Substitutions in a nanobody against a plant beta-galactosidase

A leucine directly after two consecutive prolines stood out in a loop near the end of the target, a beta-galactosidase sequence from a flowering plant, possibly a single domain of the enzyme. The binder was a nanobody of 122 residues.

Target sequence: MNTVAPELHLQCDEGHVISKITFASYGTPSGCCQNFSVGNCHASTTLDLVTEACVGKTKCSISVTNDVFGDPCRKVVKDLAVEAECSPPLATKEPLGDM

Starting nanobody: QVQLQESGGGSVQPGGSLTLSCAASGYTAIIFLMGWFRQAPGKENEGVAAIATFNGETTYADSVKGRFTISRDNAKDTVYLRMNSLKPEDTAIYYCASARSVYFDPSEFDYWGQGTQVTVSS

Folding the sequences together gives this model.
């Protein structure tokens, strides 16, 4: 049984794309801003699924649901944490700016 | 979970041409950049050319612009490097690589082939 699911939204400025997913965990992630960590509950496919959905796009949306990520742990409220970088395509590596 | 297989290396005289190919298999939906790097004996690994899978944009090292062309066959998840006007300084092991990001730096490439030797002898 699914409840109404929240969505995660990522967006870059015009002329930039989501260039890399630097952290992604569906389950019980903790922390924030360059200090995220996987908790006791983590869907192992999260990084690949978010990467497939978002990299190369200026913006993307992902439903935060078991239907997308599978159920990594029963009877636990799950959340999705994602950290991403934006850049012009084919750029050399640069620090994350404000997004 | 991505595998890369290079082919097409060999020996050629200066001014000659070679075409390298790289076939990707496995979970190719997460490949957003494919490219070629090379390493000559005693030198650091350097980027040669790359192509973005999501929009087809290409980039080249200054040392190969006008001589090398990268292209991609989406139906086969294969990239090609057409190398023309080869010089002895192009002698190196050439590596195919792919990335889950769109940055053209060696540290950003997640999957690497085993390499193919290109030798340009005078």
């Amino acid at each position: 049984m699914n409840t109404v699911a929240p969505e995660l939204h990522l967006q870059c400025d015009e002329g930039h794309v989501i260039s890399k997913i630097t952290f992604a965990s569906y389950g019980t992630p903790s922390g924030c801003c360059q200090n995220f960590s996987v908790g006791n509950c983590h869907a192992s496919t999260t990084l690949d699924l978010v990467t497939e959905a978002c990299v190369g796009k200026t913006k993307c949306s992902i439903s935060v649901t078991n239907d997308v990520f599978g159920d990594p742990c029963r009877k636990v409220v799950k959340d999705l944490a994602v950290e991403a970088e934006c850049s012009p395509p084919l750029a050399t590596k640069e620090p994350l700016g404000d997004m | 979970q991505v595998q890369l297989q290079e082919s097409g290396g060999g020996s050629v005289q200066p001014g000659g041409s070679l075409t390298l190919s790289c076939a990707a298999s496995g979970y190719t939906a997460i490949i957003f950049l494919m490219g070629w790097f090379r390493q000559a004996p005693g030198k650091e690994n350097e980027g040669v050319a790359a192509i973005a899978t999501f929009n087809g944009e290409t980039t080249y090292a200054d040392s190969v612009k006008g001589r090398f062309t990268i292209s991609r066959d989406n139906a086969k998840d294969t990239v090609y490097l057409r190398m023309n006007s080869l010089k002895p300084e192009d002698t190196a092991i050439y590596y195919c690589a792919s990335a889950r990001s769109v940055y053209f730096d060696p540290s950003e490439f997640d999957y690497w082939g085993q390499g193919t030797q290109v030798t340009v002898s005078s």

Computation, rather than measurement, supplied every structure and every judgment of whether binding rose, fell or held. Each step was compared with the parent, the best design up to that point. Residues were numbered sequentially along each chain, without an antibody numbering scheme.

The first step, I30Y, put an aromatic ring in the nanobody's CDR1. The starting design had no reliable pose, so the partners of Ile30 were unknown. The variant came out behind in the prediction. It could not be placed with confidence either, which left the loss unexplained.

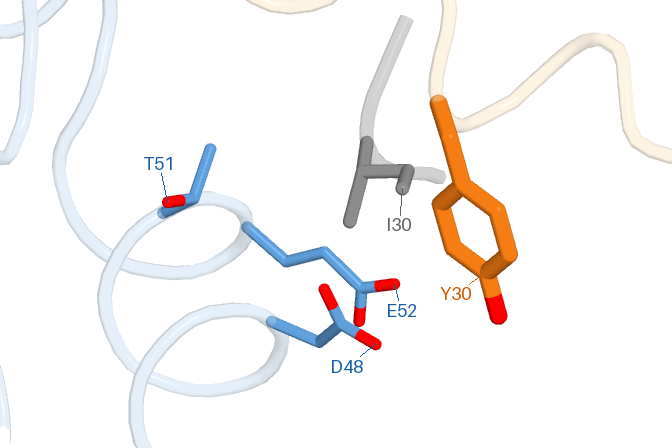
I30Y, with the old side chain in gray, the new one in orange, and target residues Asp48, Thr51 and Glu52 in blue. In every panel, a dashed line is a polar contact in that particular model; the text goes by what most predictions agree on, which may be fewer bonds.

P106R replaced a CDR3 proline whose contacts were likewise unknown. Predicted binding was stronger, and the variant became the parent. Arg106 made no lasting contact with the target, so the benefit may have been indirect, perhaps through freeing the loop from proline's backbone constraint.

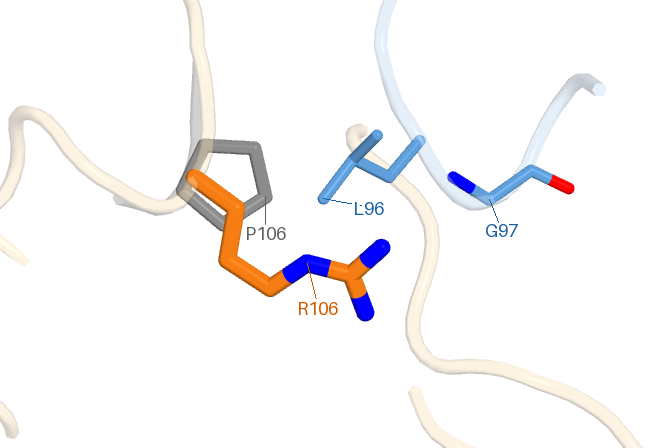
P106R, shown with target residues Leu96 and Gly97.

A29R lengthened a CDR1 alanine that rested against the target's Glu52. Predicted binding was essentially unchanged, and the parent stayed. Arg29 kept the packing and added a salt bridge to Glu52, whose value may have been offset by the cost of desolvating and ordering a long, charged side chain.

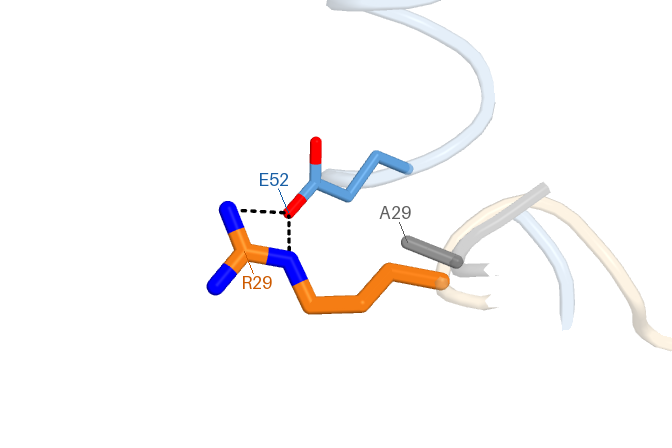
A29R beside the target's Glu52.

In CDR2, N55Y enlarged an asparagine that only grazed the target's Pro89. By the model, this variant was far less likely to bind. It had no dependable pose, so the cause was uncertain, though the ring may have been too bulky for the position.

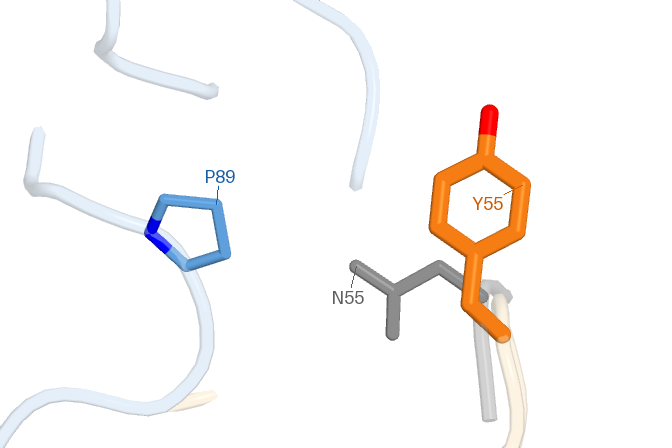
N55Y beside the target's Pro89.

F32W expanded a CDR1 ring that lay against the target's Thr51, Glu52 and Val55. The variant fell far behind in the prediction and lost its defined placement. This surface, where a helix gave way to a loop, probably had too little room for an indole.

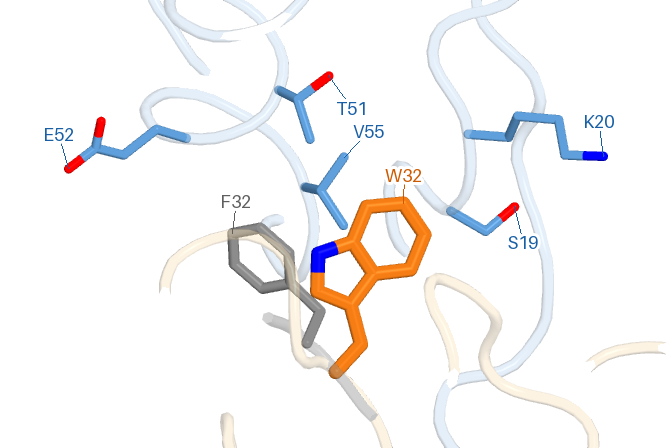
F32W with target residues Ser19, Lys20, Thr51, Glu52 and Val55.

A29H returned to the alanine next to the target's Glu52. Predicted binding was much weaker, and no trustworthy complex emerged. Since the longer arginine had been tolerated, the trouble was plausibly one of shape, with histidine holding a rigid ring close to the backbone.

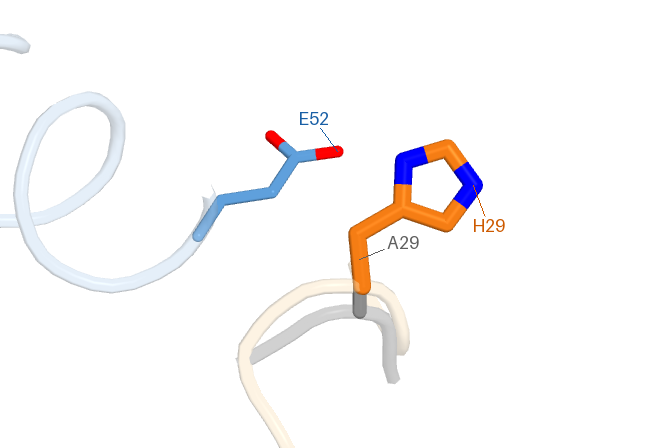
A29H with the target's Glu52.

A29K exchanged the same alanine, still in contact with the target's Glu52, for lysine. The variant finished about level in the prediction, and Ala29 was retained. Lys29 leaned on Glu52 without forming a salt bridge. The position apparently accommodated flexible, positively charged chains but gained nothing from them.

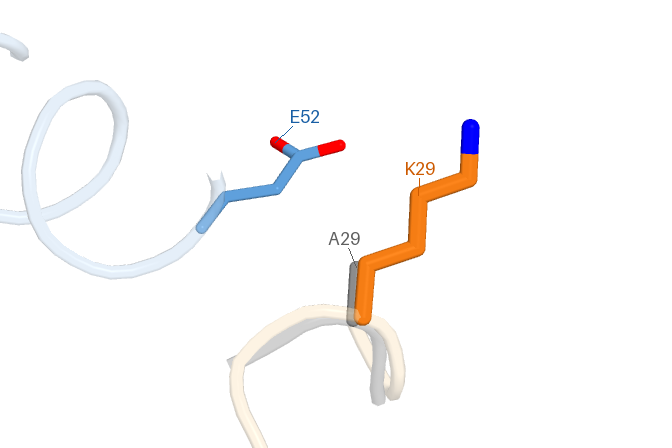
A29K next to the target's Glu52.

V102S altered a CDR3 valine that packed against Ser19, in a target strand, and shared a backbone-to-backbone hydrogen bond with it. The model rated the variant less likely to bind and gave it no secure pose. Serine could in principle make the same backbone bond, which suggested that valine's nonpolar, branched side chain mattered too.

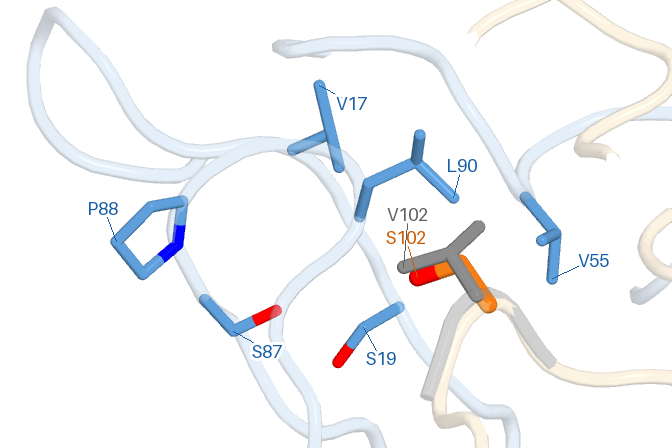
V102S among target residues Val17, Ser19, Val55, Ser87, Pro88 and Leu90.

A52L extended a CDR2 alanine that touched the target's Leu90, the leucine after the two prolines. This design came out ahead in the prediction and became the parent, carrying P106R/A52L. The nanobody's Leu52 reached both Pro89 and Leu90, and its Thr59 now also met Leu90. The larger aliphatic group probably buried more of this nonpolar stretch of the target loop.

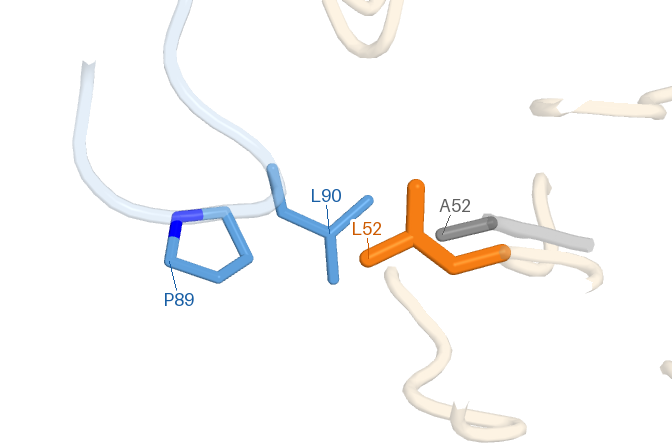
A52L with the target's Pro89 and Leu90.

V102Q put a longer, amide-bearing side chain in place of the valine paired with the target's Ser19. Predicted binding weakened greatly, and the nanobody could no longer be positioned reliably. As with serine, a polar group lacking valine's branch seemed poorly suited to lying along the target strand.

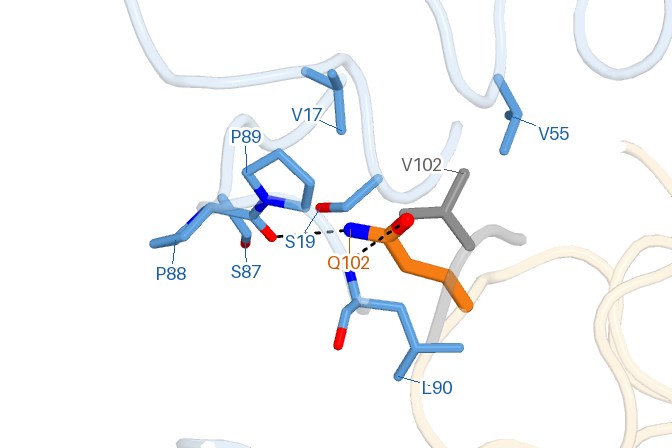
V102Q among target residues including Val17, Ser19, Val55 and Pro89.

F32I swapped the phenylalanine on the target's Thr51, Glu52 and Val55 for a smaller, branched residue. The variant was far more likely to bind, by the model, and the parent became P106R/A52L/F32I. Ile32 kept Thr51 and Val55 but gave up Glu52, while the nanobody's Phe104 lost a backbone hydrogen bond to the target's Ala91. These losses did not explain the gain. Taken with the tryptophan result, it suggested that a compact aliphatic group seated better here than a broad ring.

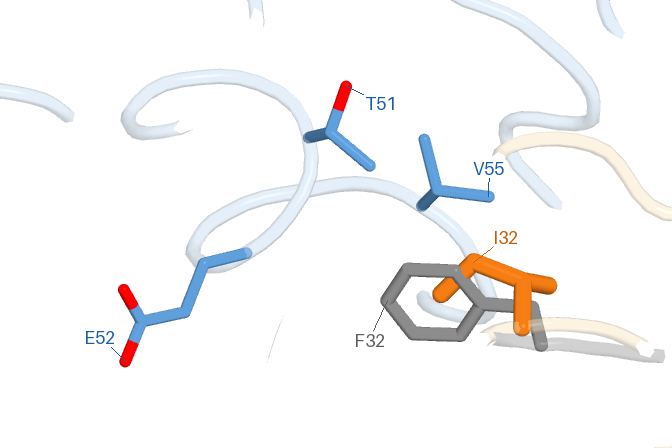
F32I with target residues Thr51, Glu52 and Val55.

Y27L removed a CDR1 tyrosine that lay across the target's Asp48 and Glu52 and hydrogen-bonded to the latter. The prediction put the variant far behind. Leu27 found no stable partner. Elsewhere the nanobody's Ile30 picked up Glu52, but its Ala29, Leu52 and Arg100 lost their packing against the target's Glu52, Pro89 and Thr51, respectively. Tyrosine's reach and hydroxyl probably anchored CDR1 on the acidic helix and so helped orient the other loops.

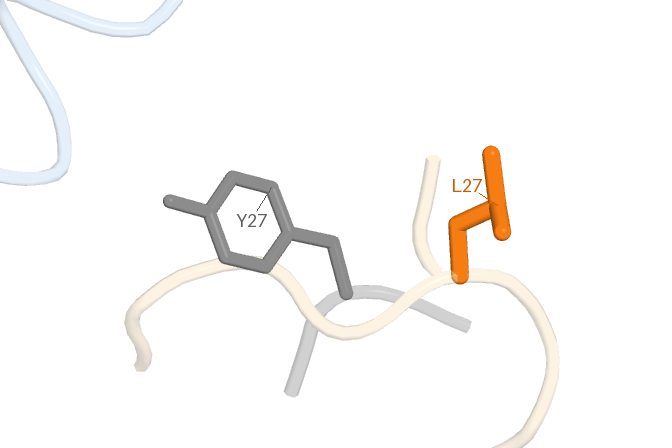
Y27L, with the old binder laid onto the new pose and no target residue near enough to be drawn.

V102N introduced a short amide at the valine that packed and backbone-bonded with the target's Ser19. Predicted binding was far weaker. Yet Asn102 preserved both interactions and added others with the target: a backbone bond to Ala91, packing against Pro89, and hydrogen bonds to Ser87 and the backbone of Pro88 and Pro89. All three polar replacements had now fallen behind, so the new bonds plausibly failed to repay the cost of stripping water from the amide.

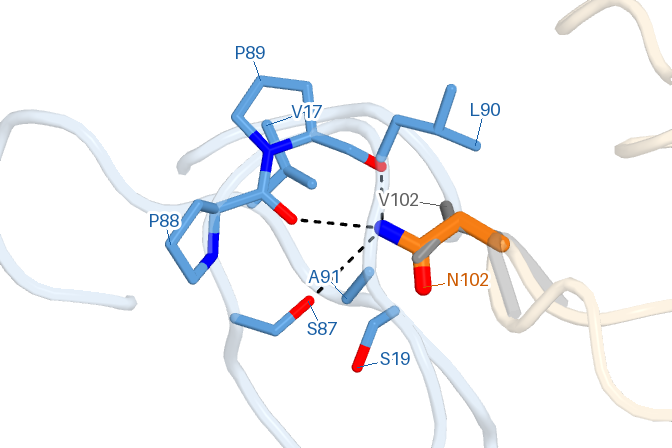
V102N among target residues including Ser19, Ser87, Pro88, Pro89 and Ala91.

Y103W changed a CDR3 tyrosine that hydrogen-bonded to the target's Ser19 and Glu85 and nestled against Ser19, Lys20, Ala91 and Lys93. The model judged binding much less likely. Trp103 held on to Glu85 and Lys93 and reached the target's Ser87, but lost Ser19, Lys20 and Ala91. The indole apparently could not bridge the two strands as the phenol had.

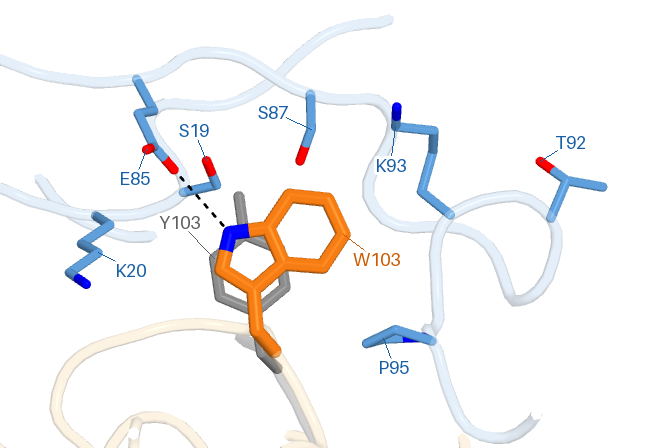
Y103W with target residues including Ser19, Lys20, Glu85, Ser87 and Lys93.

F104T placed a small polar residue where a CDR3 phenylalanine had just brushed the target's Ala91. Predicted binding held roughly steady, and the substitution was not carried forward. Thr104 touched the target's Leu90 and restored the backbone bond to Ala91, while the nanobody's Val102, Tyr103 and Asp105 gained contact with the target's Pro89, Ser87 and Thr92, respectively. The added contacts did not account for the neutral result, though losing the ring may have carried a balancing cost.

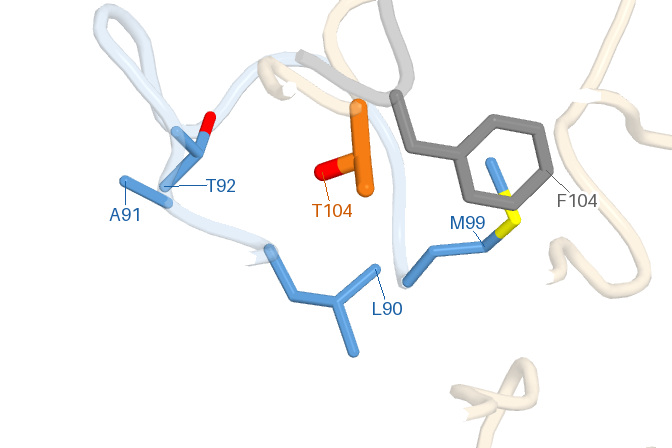
F104T with target residues Leu90, Ala91, Thr92 and Met99.

R100L replaced a CDR3 arginine that ran along the target's Leu47 and Thr51 and formed a salt bridge with Asp48. The variant came out far behind in the prediction, with no credible pose. Leucine offered nonpolar surface but lacked the length and charge that this part of the helix seemed to require.

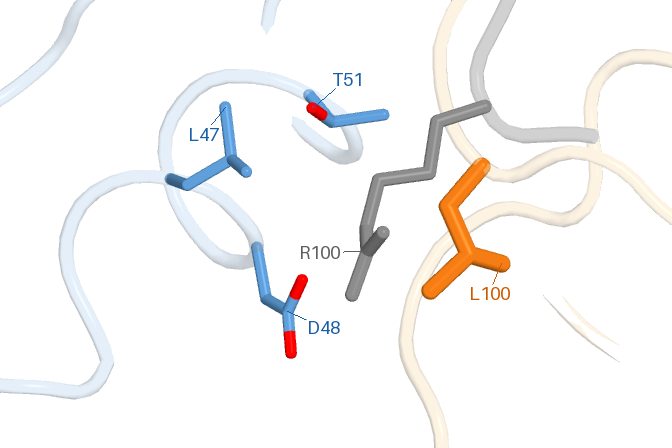
R100L, with the variant laid onto the parent's pose beside target residues Leu47, Asp48 and Thr51.

The best design overall was F32I/A52L/P106R. Its predicted binding was far stronger than that of the starting nanobody, and its interface was modelled with confidence.

Final nanobody: QVQLQESGGGSVQPGGSLTLSCAASGYTAIIILMGWFRQAPGKENEGVAAILTFNGETTYADSVKGRFTISRDNAKDTVYLRMNSLKPEDTAIYYCASARSVYFDRSEFDYWGQGTQVTVSS

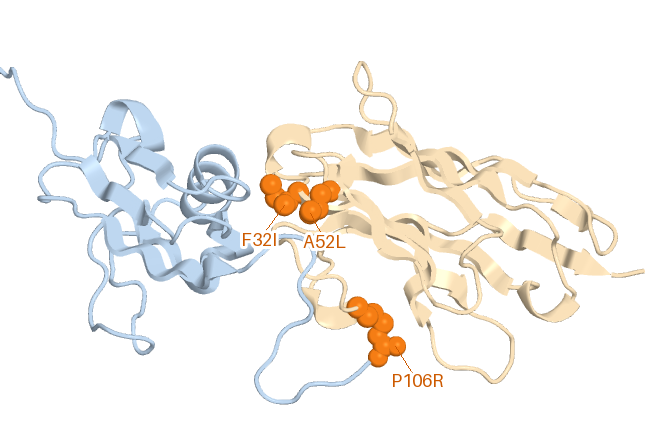
The whole final complex, with the target in pale blue, the binder in pale orange and the side chains of F32I/A52L/P106R as orange spheres.

On the target's acidic helix, the predictions favored long side chains with polar tips: the nanobody's Tyr27 hydrogen-bonding to Glu52 and its Arg100 pairing with Asp48. On the less polar patches they favored medium-sized aliphatic groups, with Ile32 on the target's Thr51 and Val55, and Leu52 on the target's Pro89 and Leu90. Along the strands they favored a nonpolar Val102 beside the target's Ser19, and Tyr103 linking that serine to the target's Glu85. The nanobody's Glu108 formed salt bridges with the target's Lys20 and Lys93, although no substitution tested it, and arginine was preferred to proline at binder position 106 despite having no steady partner.

In the binder, the predictions disfavored new or larger rings at positions 29, 30, 32, 55 and 103, polar side chains at 102, and leucine at 27 or 100. Extra contacts alone were a poor guide, since an added salt bridge left predicted binding level and a set of added hydrogen bonds accompanied a large decline.